# A nanobody interface on a YqcC family protein

The nanobody considered here covers a mixed surface of helices and loops on a YqcC family protein from Thalassotalea. One loop offers exposed backbone, a helical stretch presents hydrophobic side chains around an arginine, and a second loop carries glutamines and prolines.

Target sequence: MNKSQQLKDLLVALQSELEVLALWQTELPSAAQLASTQPFCVDTLRFEQWLQFIFIPRISAMMDAKQPLPSQISLCPMAEESFKSHGEKAAKLINTIADIDELLSGQRHQTLFVQPQEFRL

Starting nanobody: QVQLVESGGGLVQAGGSLRLSCAASRRTSDFFDMAWFRQAPGKEREFVAKINLFLGVTTYGDSVKGRFTISRDNAEYLVYLQMDSLKPEDTAVYYCAASDDISGSSSEESYDYWGQGTQVTVSS

Numbering runs sequentially along each chain and follows no antibody scheme. At the start, the binder's CDR1 meets target R58, M62, Q67 and P70. CDR2 reaches target L34 to S36, along with R58 and A61, while CDR3 follows the target loop from T37 to F40 and touches W50, F55 and I59. All structures and binding outcomes are computed, and none has been tested by experiment. Each design is made from the current lead, the best design so far.

## The flanking loops and the hydrophobic surface

The first design combines D30E and S106A. Binder D30 hydrogen-bonds to target Q67, and binder S106 rests against target T37, sharing a backbone hydrogen bond with it. The pair is predicted to boost binding and becomes the current lead. A106 keeps both interactions, which suggests that the serine hydroxyl is dispensable, while E30 only grazes target R58 and Q67. These contacts do not explain the gain.

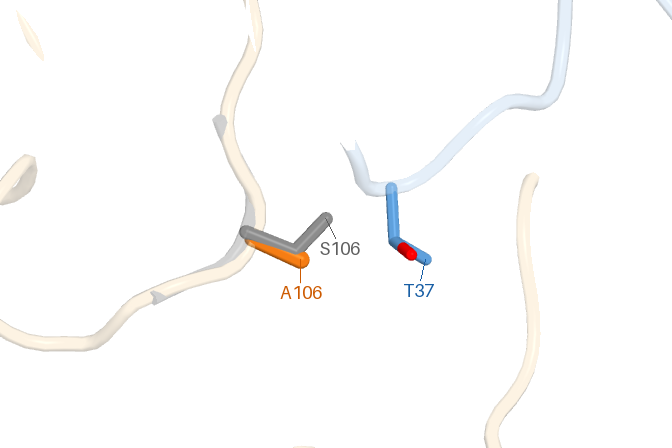
S106A beside target T37, with the old side chain in gray, the new one in orange and the target in blue. In every panel, a dashed line is a polar contact in that particular model; the text goes by what most predictions agree on, which may be fewer bonds.

Next come V57T and I102L. Binder V57 lies against target L34 and A35, and binder I102 against target W50, F55 and I59. Predicted binding is greatly diminished, and neither change is kept. The model cannot place this nanobody reliably. Threonine brings a hydroxyl to a nonpolar contact and leucine moves the branch point of a packed side chain, so either could be responsible.

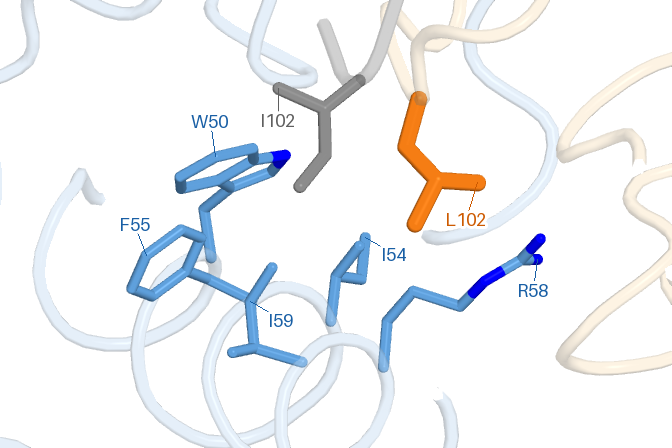
I102L laid onto the earlier pose, with target W50, I54, F55, R58 and I59.

Another design pairs F32V with S103L. Binder F32 contacts target R58, M62 and P70, while binder S103 sits against target P39 and F40 and forms a backbone hydrogen bond with F40. These changes are predicted to diminish binding sharply, so the current lead stands. No dependable complex emerges. Valine removes aromatic surface and leucine may crowd a close backbone pairing, but this design alone cannot separate the two effects.

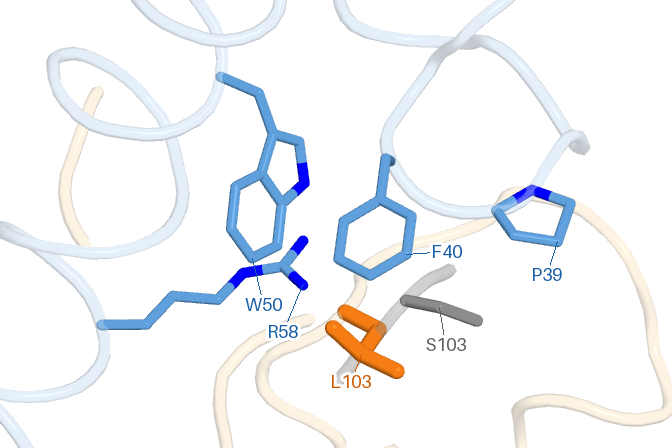
S103L with target P39, F40, W50 and R58.

F32V is then made alone, again replacing the ring that meets target R58, M62 and P70. It is predicted to boost binding and is carried forward. V32 touches only M62, but binder D33 gains a salt bridge to target R58, binder E30 a hydrogen bond to target S71, and binder F54 trades target P57 for M62. The backbones of binder S29 and F31 lose their bonds to R58. The smaller side chain probably lets the arginine settle toward D33. The comparison also points to S103L as the damaging change in the previous design.

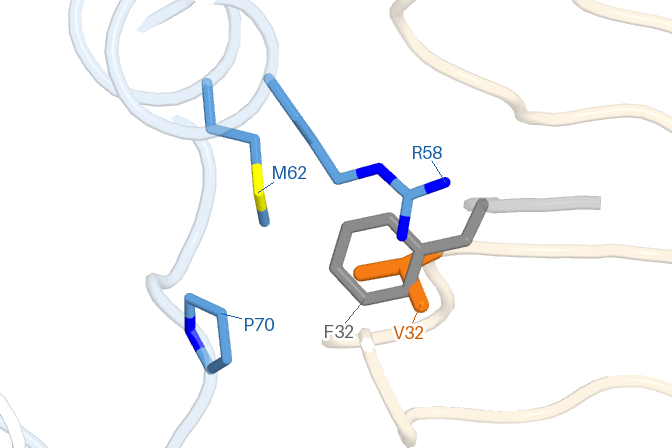
F32V with target R58, M62 and P70.

## The CDR2 and CDR3 contacts

T59D and D100Y are introduced together. Binder T59 hydrogen-bonds to the backbone of target A35 and touches A35 and T37, while binder D100 lies against target Q72. The result is a large fall in predicted binding, and both changes are dropped. With no reliable pose, the cause is uncertain. Aspartate cannot donate a hydrogen bond as a hydroxyl can, and tyrosine may be too bulky for its site.

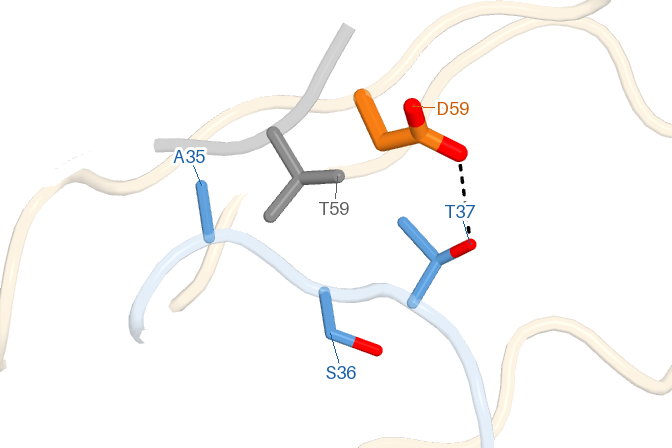
T59D with target A35, S36 and T37.

L55Y alters a CDR2 leucine that sits against the target helix at I54, P57 and R58. This change is predicted to diminish binding greatly, so leucine stays. The variant has no trustworthy placement. A likely reading is that this part of the helix accommodates a compact aliphatic group but not a longer, rigid ring with a polar tip.

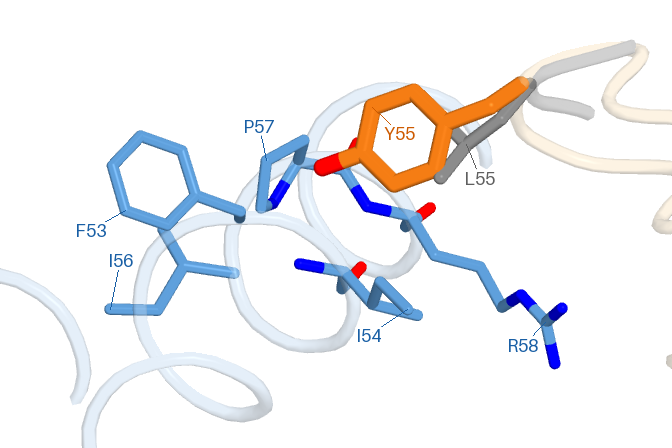
L55Y laid onto the earlier pose, with target F53, I54, I56, P57 and R58.

T59S removes a methyl group from the binder threonine that bonds to the backbone of target A35 and touches A35 and T37. The change is predicted to boost binding, giving a new current lead. S59 keeps the hydrogen bond and gives up the packing, and binder framework residue F47 now reaches T37. The hydroxyl appears to be the useful part, and losing the methyl may allow a closer approach.

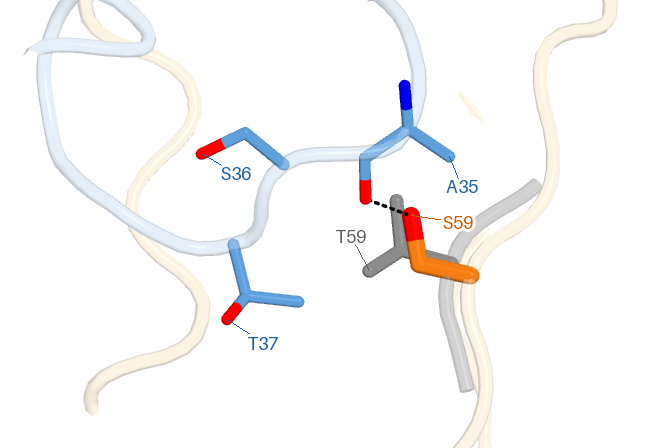
T59S with target A35, S36 and T37.

The following design carries N52W and I102E. Binder N52 only brushes target R58, whereas binder I102 now nestles against target F55, P70 and I73. Modelled binding drops steeply, and the design is set aside. No convincing complex is obtained. Burying a carboxylate among nonpolar residues would be costly, although the large tryptophan could also disturb the surroundings of R58.

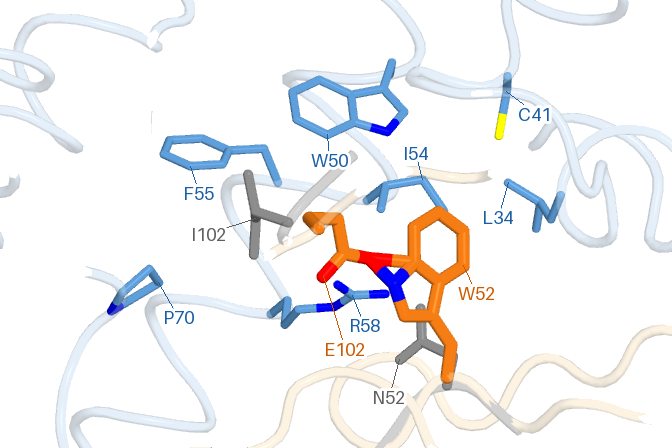
I102E and N52W laid onto the earlier pose, with target residues including W50, F55, R58 and P70.

S105P replaces a CDR3 serine that leans on target P39. It is predicted to diminish binding severely and is not retained. The binding mode cannot be assigned with confidence. Proline restricts the backbone and removes an amide hydrogen, which may distort the segment between binder S103 and A106, both of which pair with the target backbone.

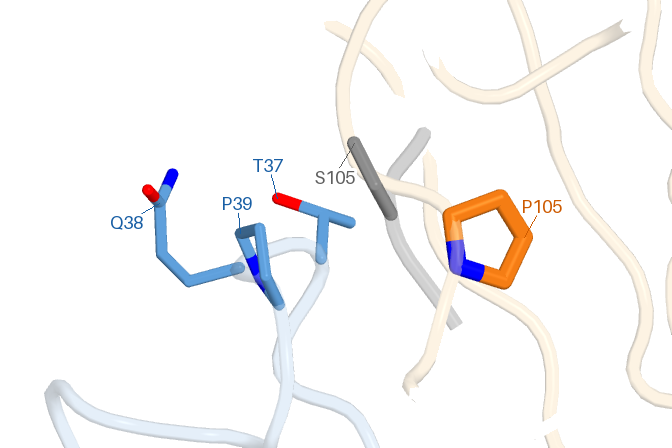
S105P with target T37, Q38 and P39.

V57I is combined with D100N. In the current lead, binder V57 touches target A35, and binder D100 has no persistent contact with the target. Together the changes are predicted to boost binding, and both are adopted. I57 reaches target L34 as well as A35, while N100 lightly touches target Q72. Added hydrophobic contact is a plausible cause, but removing a negative charge may also contribute.

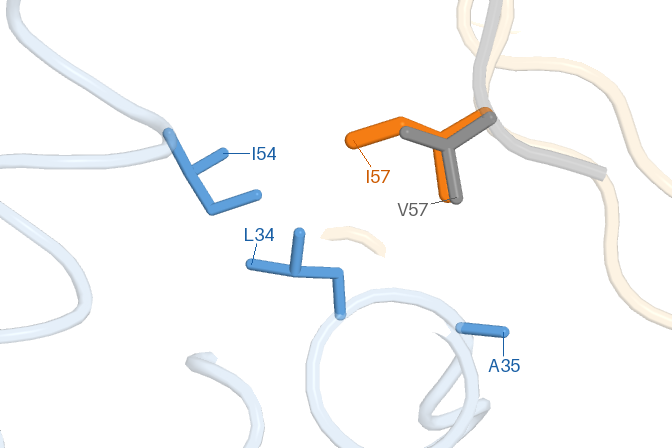
V57I with target L34, A35 and I54.

K50Y changes a CDR2 lysine that by now makes only a glancing contact with target S36. Predicted binding is much diminished, and lysine remains. The model finds no secure pose, and the loss of so faint a contact hardly explains this. Tyrosine may fit poorly between the partners, or lysine may help organize the binder's own loops.

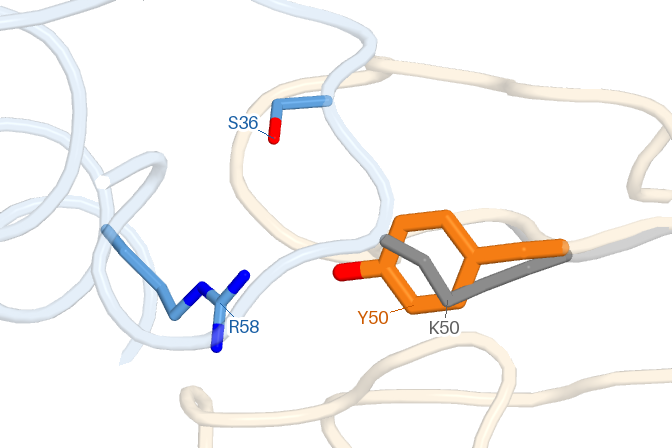
K50Y laid onto the earlier pose, with target S36 and R58.

## The edges of the site and the target arginine

T28V is tested alongside S59T, a return to the starting residue. Binder T28 lies against target P68, and binder S59 bonds to the backbone of target A35. The combination is predicted to diminish binding greatly and is discarded. T59 keeps the bond and touches A35, but V28 makes no lasting contact. Three links also disappear, from binder E30, V32 and Y77 to target S71, M62 and Q67 respectively. This suggests a displaced CDR1, though threonine has already fared worse than serine at position 59 and may share the blame.

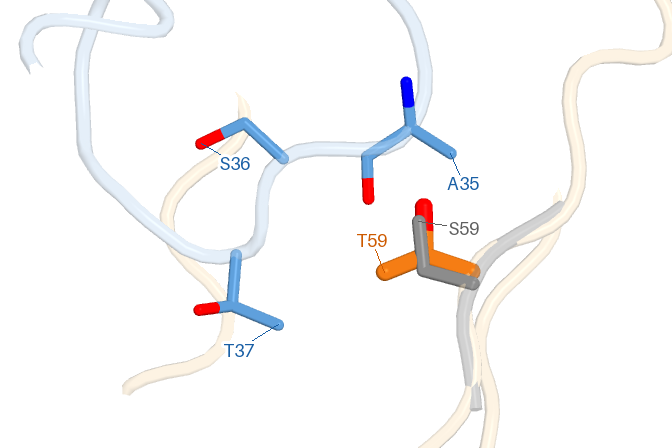
S59T with target A35, S36 and T37.

T58E places a charge at a CDR2 position that just skims target A35. Predicted binding is essentially unchanged, and the current lead keeps threonine. E58 makes the same marginal contact, so the side chain probably points away from the interface.

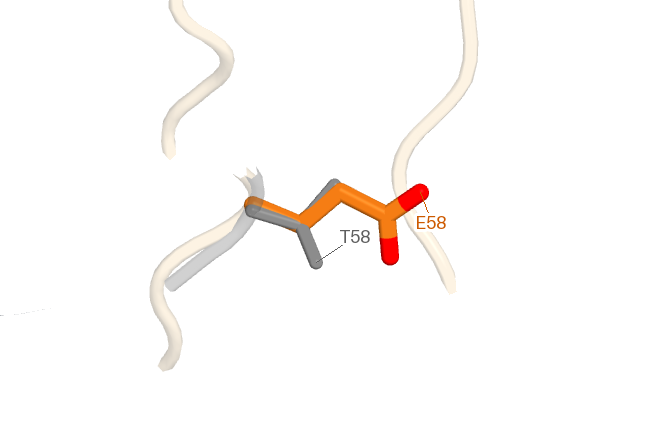
T58E, with no target residue close enough to be drawn.

A further design joins D33A and A106S. Binder D33 forms the salt bridge with target R58, and binder A106 rests on target T37 and pairs with its backbone. These changes are predicted to diminish binding by a wide margin, and neither is kept. No reliable pose results. Serine at 106 made the same contacts as alanine in the starting design, so removing the carboxylate is the likelier cause, although it is not tested alone.

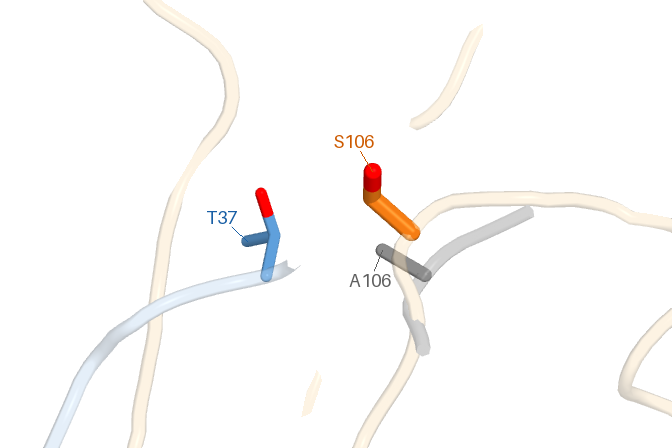
A106S laid onto the earlier pose, with target T37.

R27K and F54Q are made together. Binder R27 grazes target Q67, while binder F54 spreads across target R58, A61, M62 and Q67. The pair is predicted to boost binding and enters the current lead. K27 has no stable contact, but Q54 still lies against R58, A61 and M62 and adds hydrogen bonds to R58 and Q67. The backbones of binder S29 and F31 also bond to Q67, and binder E30 meets target P68. Glutamine seems to suit this partly polar patch, though a contribution from K27 cannot be excluded.

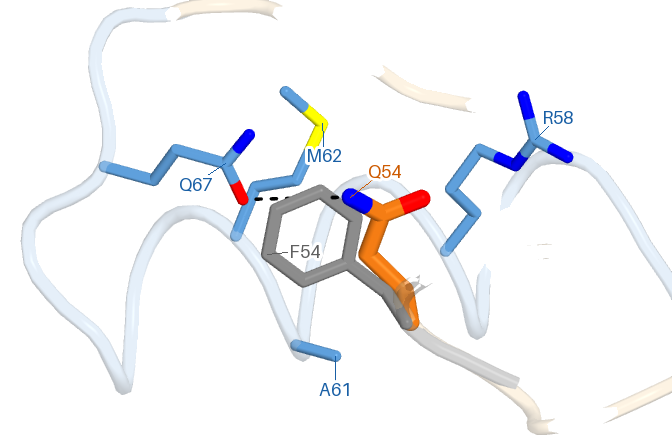
F54Q with target R58, A61, M62 and Q67.

S29T adds a methyl group to a CDR1 residue whose backbone bonds to target Q67. Predicted binding stays about level, and serine is retained. T29 makes the same bond, as might be expected of an interaction that does not use the side chain.

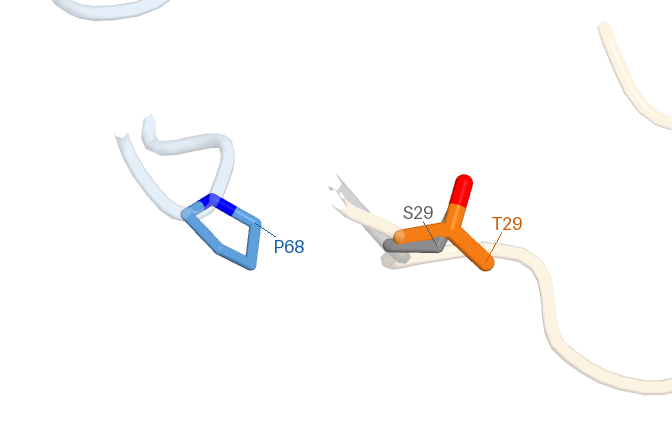
S29T with target P68.

## The interface as a whole

The best design overall carries R27K, D30E, F32V, F54Q, V57I, T59S, D100N and S106A. It is predicted to bind far better than the starting nanobody, and its interface is modelled with confidence.

Final nanobody: QVQLVESGGGLVQAGGSLRLSCAASRKTSEFVDMAWFRQAPGKEREFVAKINLQLGITSYGDSVKGRFTISRDNAEYLVYLQMDSLKPEDTAVYYCAASNDISGSASEESYDYWGQGTQVTVSS

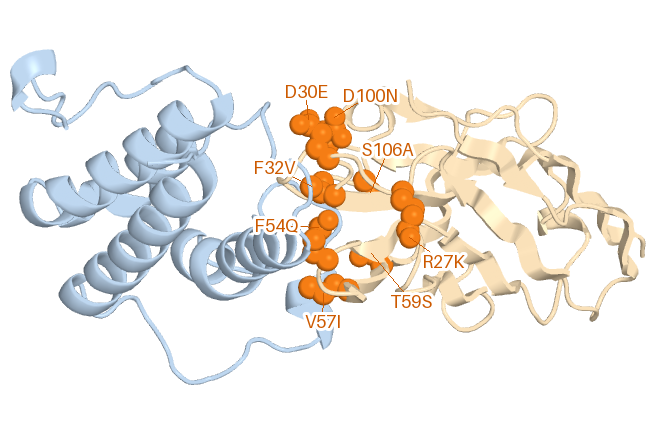
The final complex, with the target in pale blue, the binder in pale orange and side chains that differ from the start as orange spheres.

The predictions favor polar partners around target R58, with binder D33 supplying a salt bridge, Q54 bonding to both R58 and Q67, and a small hydrophobic residue at 32 leaving room. Target Q67 is also held by the CDR1 backbone and framework Y77, while binder T28 and E30 cover target P68 and E30 bonds to S71.

On the nonpolar surfaces, the predictions favor aliphatic side chains: binder L55 on target I54 and P57, binder I57 on L34 and A35, and binder I102 among W50, F55, P70 and I73. Along target A35 to F40 they favor small residues, with a serine hydroxyl at binder position 59 and with S103, S105 and A106 allowing the backbones to pair.

The clearest changes to avoid are tyrosine at binder position 50 or 55, leucine at 103 and proline at 105. Removing the acid at 33, adding one at 59 or 102, and replacing T28 with valine also look unfavorable, though that evidence comes only from paired changes. Positions 29 and 58 tolerate the substitutions tried, without predicted benefit.